# Fitting a minibinder to the surface of SufU

How do you cover a greasy patch while accommodating the polar groups in and around it? This site on the zinc-dependent sulfurtransferase SufU mixes aromatic and aliphatic side chains with charged residues and exposed loop backbone.

Target sequence: MSLYESEAYEYLLDHYENPRNYGTLEDADISYEEGNPSCGDVIRIDVRTQEGRIADIRFSGKGCVISQASASILTELVKGKTLEEVKQMTKDDVLQALGIPISAMRLKCALLGLKVLKAGLYGIHRWPDEE

Starting binder, 94 residues long: DEEDDEEDFEGDEELRIAYRYMLAMIRHVIEKFPKMNEEKREKRLEILKEIMENMAGPDESEKYNRVLRKTIERLKKEFGGNPYFYEVIDYLLQ

Modelled complex:
């Protein structure tokens, strides 16, 4: 998804102040939490799967605007997708949906949610920007 | 005008893009500022600064400062004499 520069602030503000799918899932099939030592953020992701798809997803934690908004956006991107579709997601999918440029030094803040999701679902612990 | 300003970042696509986004976001906040109460202004500036710091990063301080200085220079032409401009810019520079 592409955003006009003039809309980027309000988009991120909305996801930060009104996070989608925020919280935990009591009946989650997978729950995983990880911190990013570079910025001190912590993201937990809970997923319930059904018939090979993401049936429900929640995120929680604390962190900067970028990590929290990115996690909120990520949960909206993956709801209803097959586990294979989610496995194939890349940093570019997340960065495009985030809608602003992220400096190379700050990529882990933007990608923490995707890292946690892939680690929890597939045991893939490498950062998405290290491919 | 804006295209001419982007020439200062020739050969660095990342900085040119960061400039366009910073310019647009700061302009937006300045334009909305009069409609905000003091609590909202403080919160919006805090969030704005945090977003901007991720685009060019204070840990890449030379690049961030170049983009921010160019952005301020451009916005001063639009908002020079506007007290909200100075309030926003003073916050971003602290």
């Amino acid at each position: 998804m592409s955003l006009y520069e003039s809309e980027a602030y309000e988009y991120l503000l909305d996801h930060y102040e009104n996070p989608r799918n925020y919280g935990t899932l009591e009946d989650a099939d997978i729950s995983y939490e990880e911190g990013n030592p570079s910025c001190g953020d912590v993201i937990r992701i809970d997923v319930r799967t059904q018939e090979g798809r993401i049936a429900d997803i929640r995120f929680s934690g604390k962190g900067c605007v970028i990590s929290q908004a990115s996690a909120s956006i990520l949960t909206e991107l993956v709801k209803g997708k097959t586990l294979e579709e989610v496995k194939q997601m890349t940093k570019d999918d997340v960065l495009q949906a985030l809608g602003i440029p992220i400096s190379a030094m700050r990529l882990k803040c933007a990608l923490l949610g995707l890292k946690v999701l892939k680690a929890g679902l597939y045991g893939i612990h490498r950062w998405p920007d290290e491919e | 005008d804006e295209e001419d300003d982007e020439e200062d970042f020739e050969g660095d696509e990342e900085l040119r893009i960061a400039y366009r986004y910073m310019l647009a976001m700061i302009r937006h906040v300045i334009e909305k500022f009069p409609k905000m109460n003091e609590e909202k202004r403080e919160k919006r500036l805090e969030i704005l600064k945090e977003i901007m710091e991720n685009m060019a990063g204070p840990d890449e301080s030379e690049k961030y400062n170049r983009v921010l200085r160019k952005t301020i220079e451009r916005l001063k032409k639009e908002f020079g004499g506007n007290p909200y401009f100075y309030e926003v810019i003073d916050y971003l520079l602290q």

All structures and binding effects here come from computation, not experiment. Each trial edits the parent sequence, meaning the best design so far, and only an improvement is carried forward. Edited residues always belong to the binder.

## The rim of the interface

Problem 1: Binder E53, on helix 3, only grazes target R106. Is predicted binding lost with E53→L?

Solution: No, it is predicted to be preserved. Leucine also just grazes R106, so it probably buries little surface. Binder E14 and M25 pick up contacts with target S103 and A8, respectively, without evident benefit.

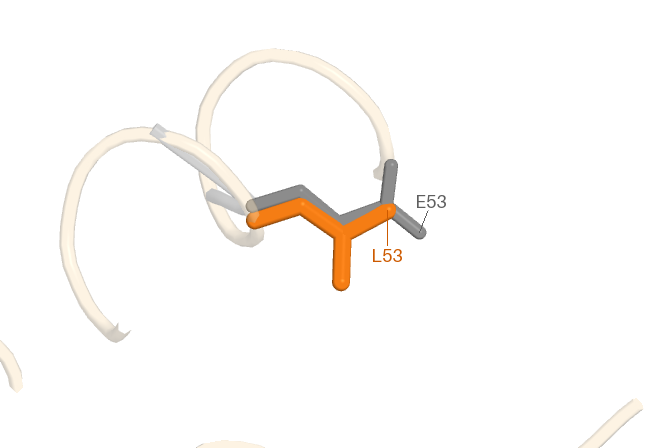
E53→L, with the old side chain gray and the new one orange; target residues, blue in close-ups, are too distant to appear here. Throughout, dashed lines are the polar contacts of just the one model drawn; the text follows the consensus of the predictions, so the two can differ.

Problem 2: Binder R20, on helix 2, forms a salt bridge with target E5. Might the R20→E variant be expected to bind more poorly?

Solution: No; predicted binding is similar. The glutamate now puts a like charge near E5, and binder E60 leaves target M105. Water may screen this pair enough that neither attraction nor repulsion matters much.

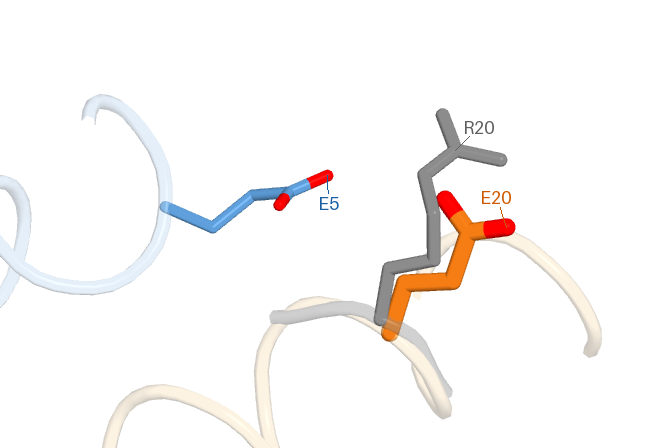
R20→E beside target E5.

Problem 3: Binder A56, in a loop, lightly brushes target S103. What verdict would you give A56→T for binding?

Solution: Neutral; computed binding is flat. Threonine brushes S103 just as lightly. Binder I47 parts from target Y9, and binder E60 from target M105, apparently at little cost.

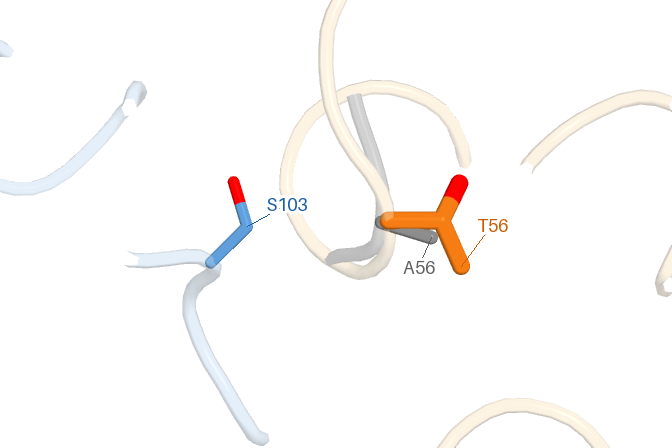
A56→T beside target S103.

## Helix 3 and the outlying helix 1

Problem 4: Binder M55, on helix 3, rests against target I100 and P101, and its backbone hydrogen-bonds to that of target S103. Does M55→E show enhanced predicted affinity over the parent sequence?

Solution: No, predicted affinity is greatly diminished. E55 forms a salt bridge with target R106, but the binder shifts, and its Y21 trades target E5, A8 and G99 for Y9 and I66. A charge pair seems a poor substitute for hydrophobic packing on this target loop.

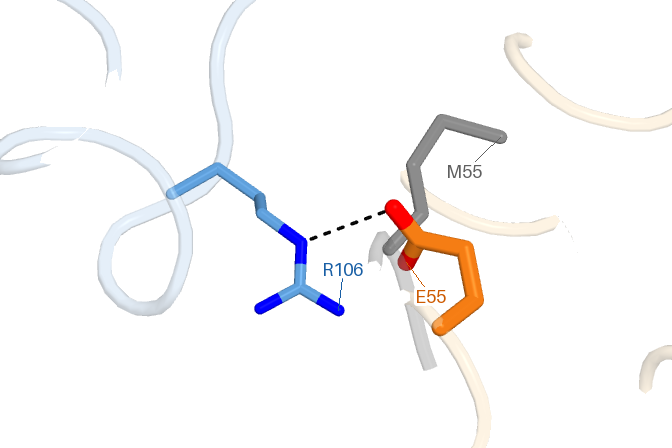
M55→E with target R106, the old binder overlaid on the new pose.

Problem 5: Binder E7, on helix 1, has no lasting contact with the target. Can you explain whether E7→F gains or loses predicted affinity?

Solution: Neither; modelled affinity is conserved. Phenylalanine finds no stable partner either, and its ring presumably cannot help without a surface to cover.

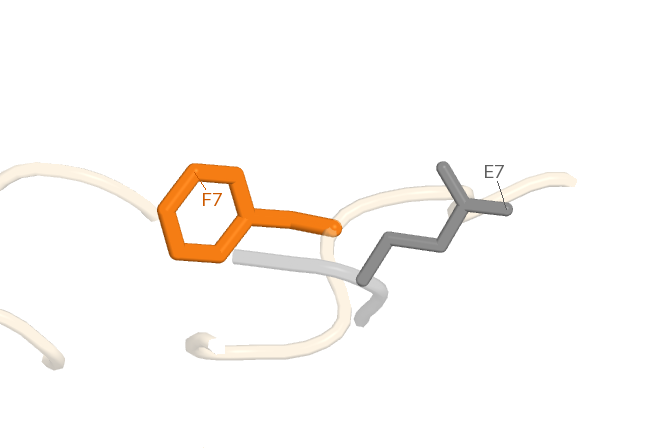
E7→F, with no target residue near enough to show.

Problem 6: Binder L48, on helix 3, leans on target Y9. Is predicted binding lost with L48→A?

Solution: Yes, predicted binding declines sharply. Alanine makes no consistent target contact, and binder V29 and R44 also lose hold of Y9. Leucine's bulk probably helps form a hydrophobic seat for the ring that a methyl group cannot supply.

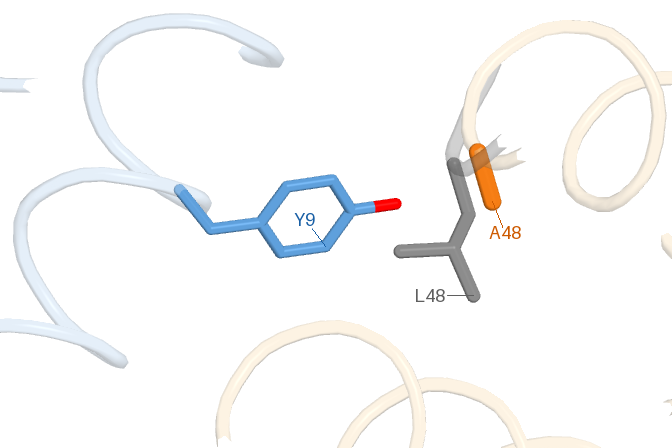
L48→A with target Y9.

Problem 7: Binder M55 covers target I100 and P101 and shares a backbone hydrogen bond with target S103. Might M55→I be expected to bind more poorly?

Solution: No; binding is expected to be similar. Isoleucine still covers I100 and P101, although the hydrogen bond disappears. This suggests that the nonpolar packing matters more than that bond.

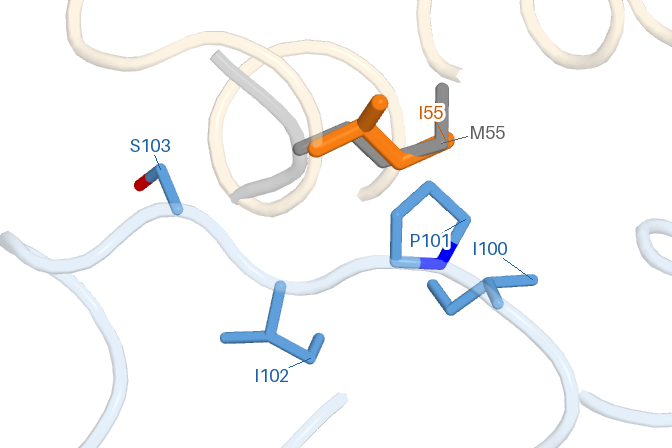
M55→I with target I100, P101, I102 and S103.

Problem 8: The parent sequence still has M55 against target I100 and P101. What verdict would you give M55→T?

Solution: Strongly unfavourable; computed binding goes far down. Threonine touches target I66, I100 and I102 but misses P101. Binder Y21 also loses target A8, and binder R44 loses target Y9. Threonine branches as isoleucine does, so its smaller size and polar hydroxyl are the likelier causes.

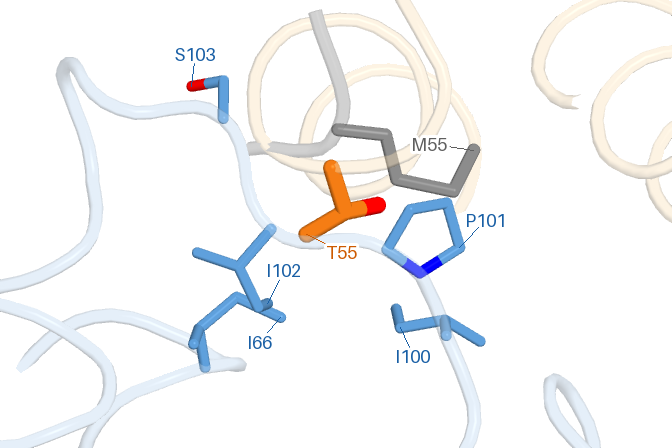
M55→T with target I66, I100, P101, I102 and S103.

Problem 9: Binder N54, on helix 3, lies against target I66 and R106, hydrogen-bonding to R106 and, through its backbone, to target S103. Does N54→D show enhanced predicted affinity over the parent sequence?

Solution: No, modelled affinity is diminished. Aspartate keeps the packing and backbone bonds and forms a salt bridge with R106. Binder Y21 swaps target A8 for Y4, and binder R44 leaves target Y9. Stripping water from a carboxylate beside I66 may cost more than the bridge repays.

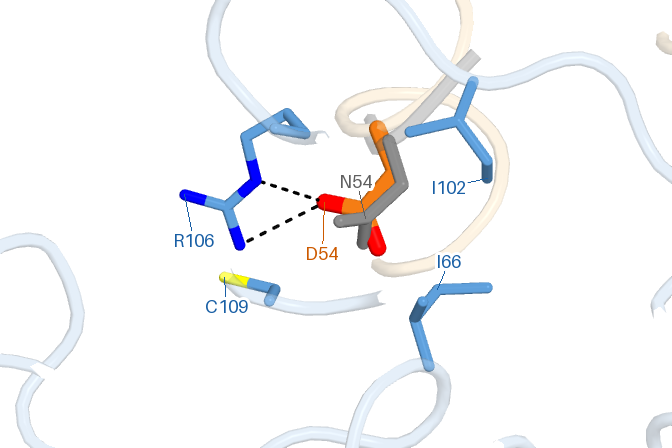
N54→D with target I66, I102, R106 and C109.

## Charged side chains on helices 2 and 3

Problem 10: Binder E14, on helix 2, skims target I102, S103 and A104. Can you explain whether E14→Q gains or loses predicted affinity?

Solution: Neither; computed affinity is conserved. Glutamine skims the same residues, so charge seems unimportant at such a glancing contact.

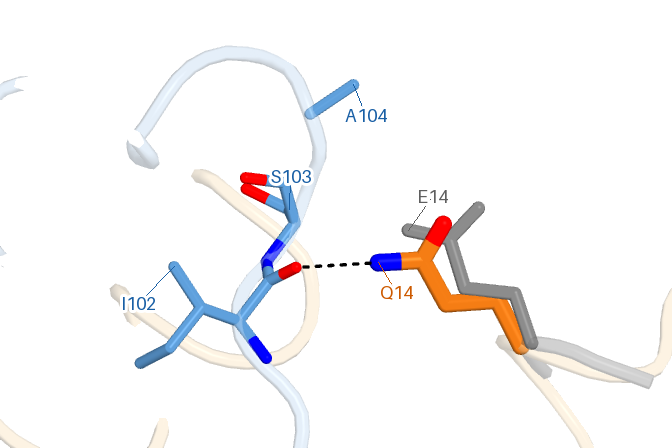
E14→Q with target I102, S103 and A104.

Problem 11: Binder R44, on helix 3, lies along target Y9 and L13, with a backbone hydrogen bond to Y9 and a salt bridge to target E17. Is predicted binding lost with R44→V?

Solution: Yes, predicted binding declines steeply. Valine keeps the Y9 interactions but reaches neither L13 nor E17, and a new bridge from binder K40 to E17 does not rescue it. Arginine probably suits this spot because its long stem packs while its tip pairs with the acid.

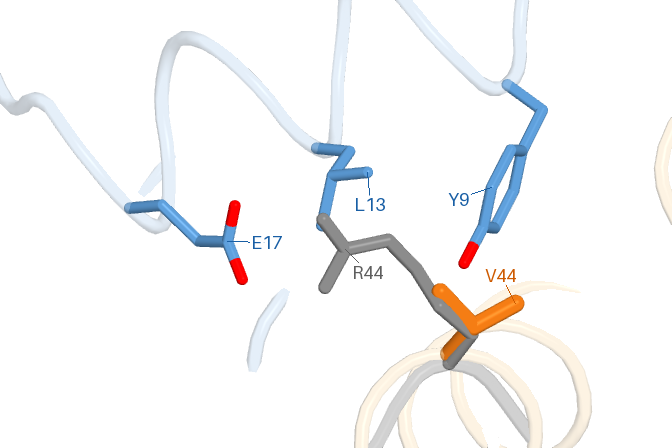
R44→V with target Y9, L13 and E17.

## Where helix 2 meets the target's first helix

Problem 12: Binder V29 sits against target Y9. Might the V29→D variant be expected to bind more poorly?

Solution: No; it is predicted to bind better, and D29 joins the parent sequence. Aspartate stays against Y9 and adds a hydrogen bond, presumably to the tyrosine hydroxyl, which likely explains the gain. Binder Y21 loses target A8 and binder R44 loses Y9 here too, so those losses alone are unlikely to explain earlier setbacks.

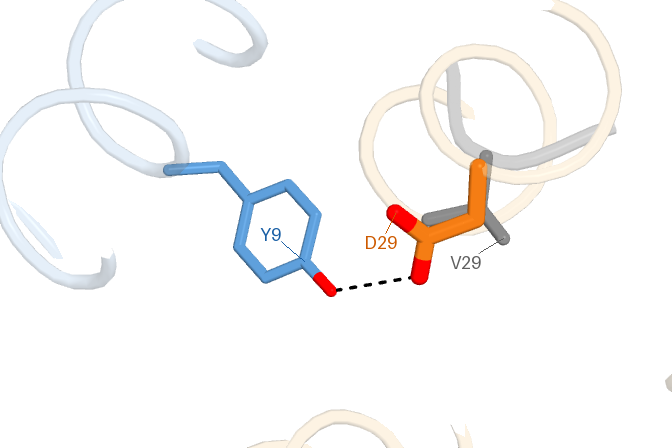
V29→D with target Y9.

Problem 13: In the parent sequence, now carrying D29, binder A24 touches target E5. What verdict would you give A24→M?

Solution: Unfavourable; modelled binding goes down. Methionine spreads over target M1, E5, S6 and Y9, but binder Y21 loses its hydrogen bond to the backbone of target G99. The extra bulk may disturb the fit of the neighbouring helices.

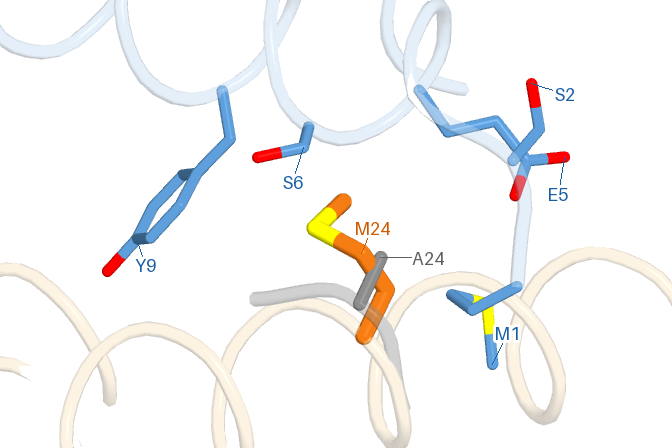
A24→M with target M1, S2, E5, S6 and Y9.

## The tip of helix 3 and its adjoining loop

Problem 14: Binder N54 still contacts target I66 and R106 and bonds through its backbone to target S103, though it now lacks the hydrogen bond to R106. Does N54→V show enhanced predicted affinity over the parent sequence?

Solution: No, predicted affinity is comparable, so N54 stays. Valine preserves both the packing and the backbone bonds. Together with the aspartate result, this suggests that a compact, uncharged side chain is enough.

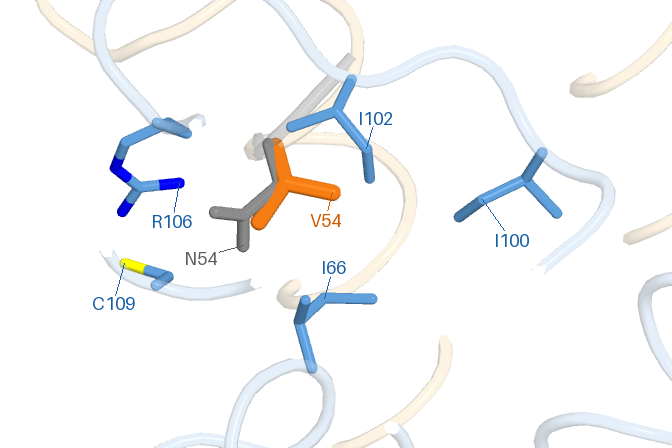
N54→V with target I66, I100, I102, R106 and C109.

Problem 15: Binder M55 remains against target I100 and P101. Can you explain whether M55→K gains or loses predicted affinity?

Solution: It loses affinity in the prediction. Lysine leaves that patch and merely brushes target M105. Binder N54 loses target I66 and trades its hydrogen bonds to target S103 for simple contact, while binder E50 gains a backbone bond to target R106. Lysine is long and flexible like methionine, but its charge probably suits the nonpolar patch poorly.

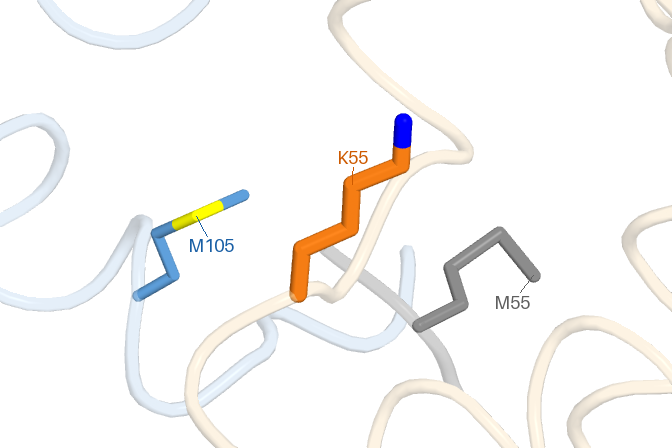
M55→K with target M105, the old binder overlaid on the new pose.

Problem 16: Binder A56 makes only faint contact with target S103. Is predicted binding lost with A56→F?

Solution: No, a gain is predicted, and F56 joins the parent sequence. The backbones of binder F56 and E53 now hydrogen-bond to target R106, and that of binder G57 to target S103. Binder E2 meets target M1, while binder N54 gives up a bond to S103 and binder E60 leaves target M105. The contacts show no direct role for the ring; it may favour a loop shape that alanine and threonine do not.

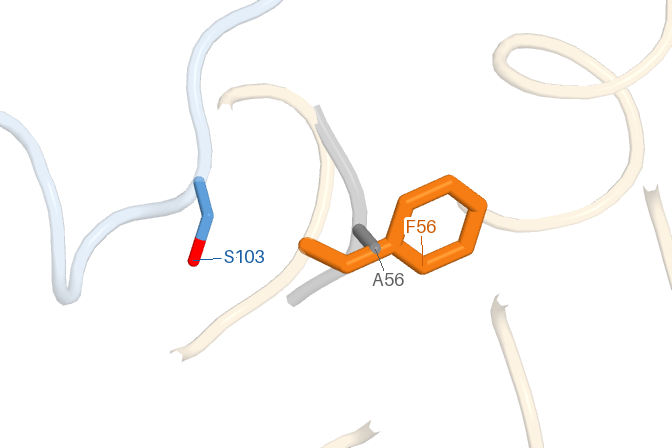
A56→F with target S103.

## The interface as a whole

The best design carries V29→D + A56→F. It is predicted to bind far better than the starting binder, with a confidently modelled interface.

Final sequence: DEEDDEEDFEGDEELRIAYRYMLAMIRHDIEKFPKMNEEKREKRLEILKEIMENMFGPDESEKYNRVLRKTIERLKKEFGGNPYFYEVIDYLLQ

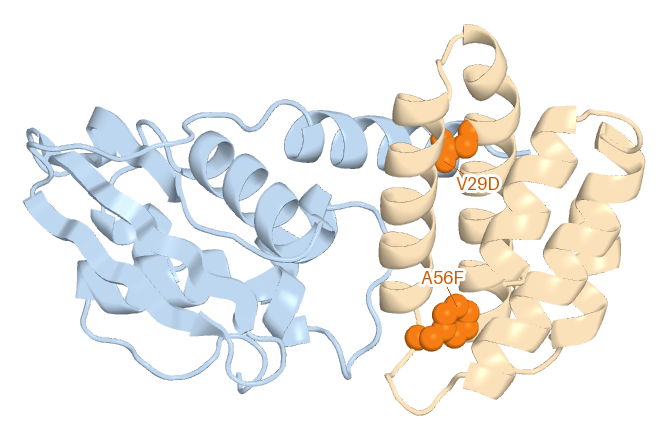
The final complex, with the target pale blue, the binder pale orange and the side chains changed by V29→D + A56→F as orange spheres.

What does SufU want from a binder? Around target Y9, the predictions favour hydrophobic bulk at binder position 48 and a hydrogen-bond acceptor, aspartate, at 29. They also favour a long, positive arginine at 44 to span target L13 and E17. Binder Y21, M25, H28, I47, E50 and I51 supply much of the remaining contact, though their preferences are untested.

At the target loop, the predictions favour methionine or isoleucine at binder position 55 to cover target I100 and P101, and neutral asparagine or valine at 54. Phenylalanine is favoured at 56, where it comes with backbone hydrogen bonds to target S103 and R106.

The edits tried at binder positions 7, 14, 20 and 53 make little predicted difference. The changes to avoid, by these predictions, are shortening L48 or R44, putting a bulky residue at 24, placing an acid at 54, and making 55 charged or small and polar, even when the change offers a new salt bridge or broader contact.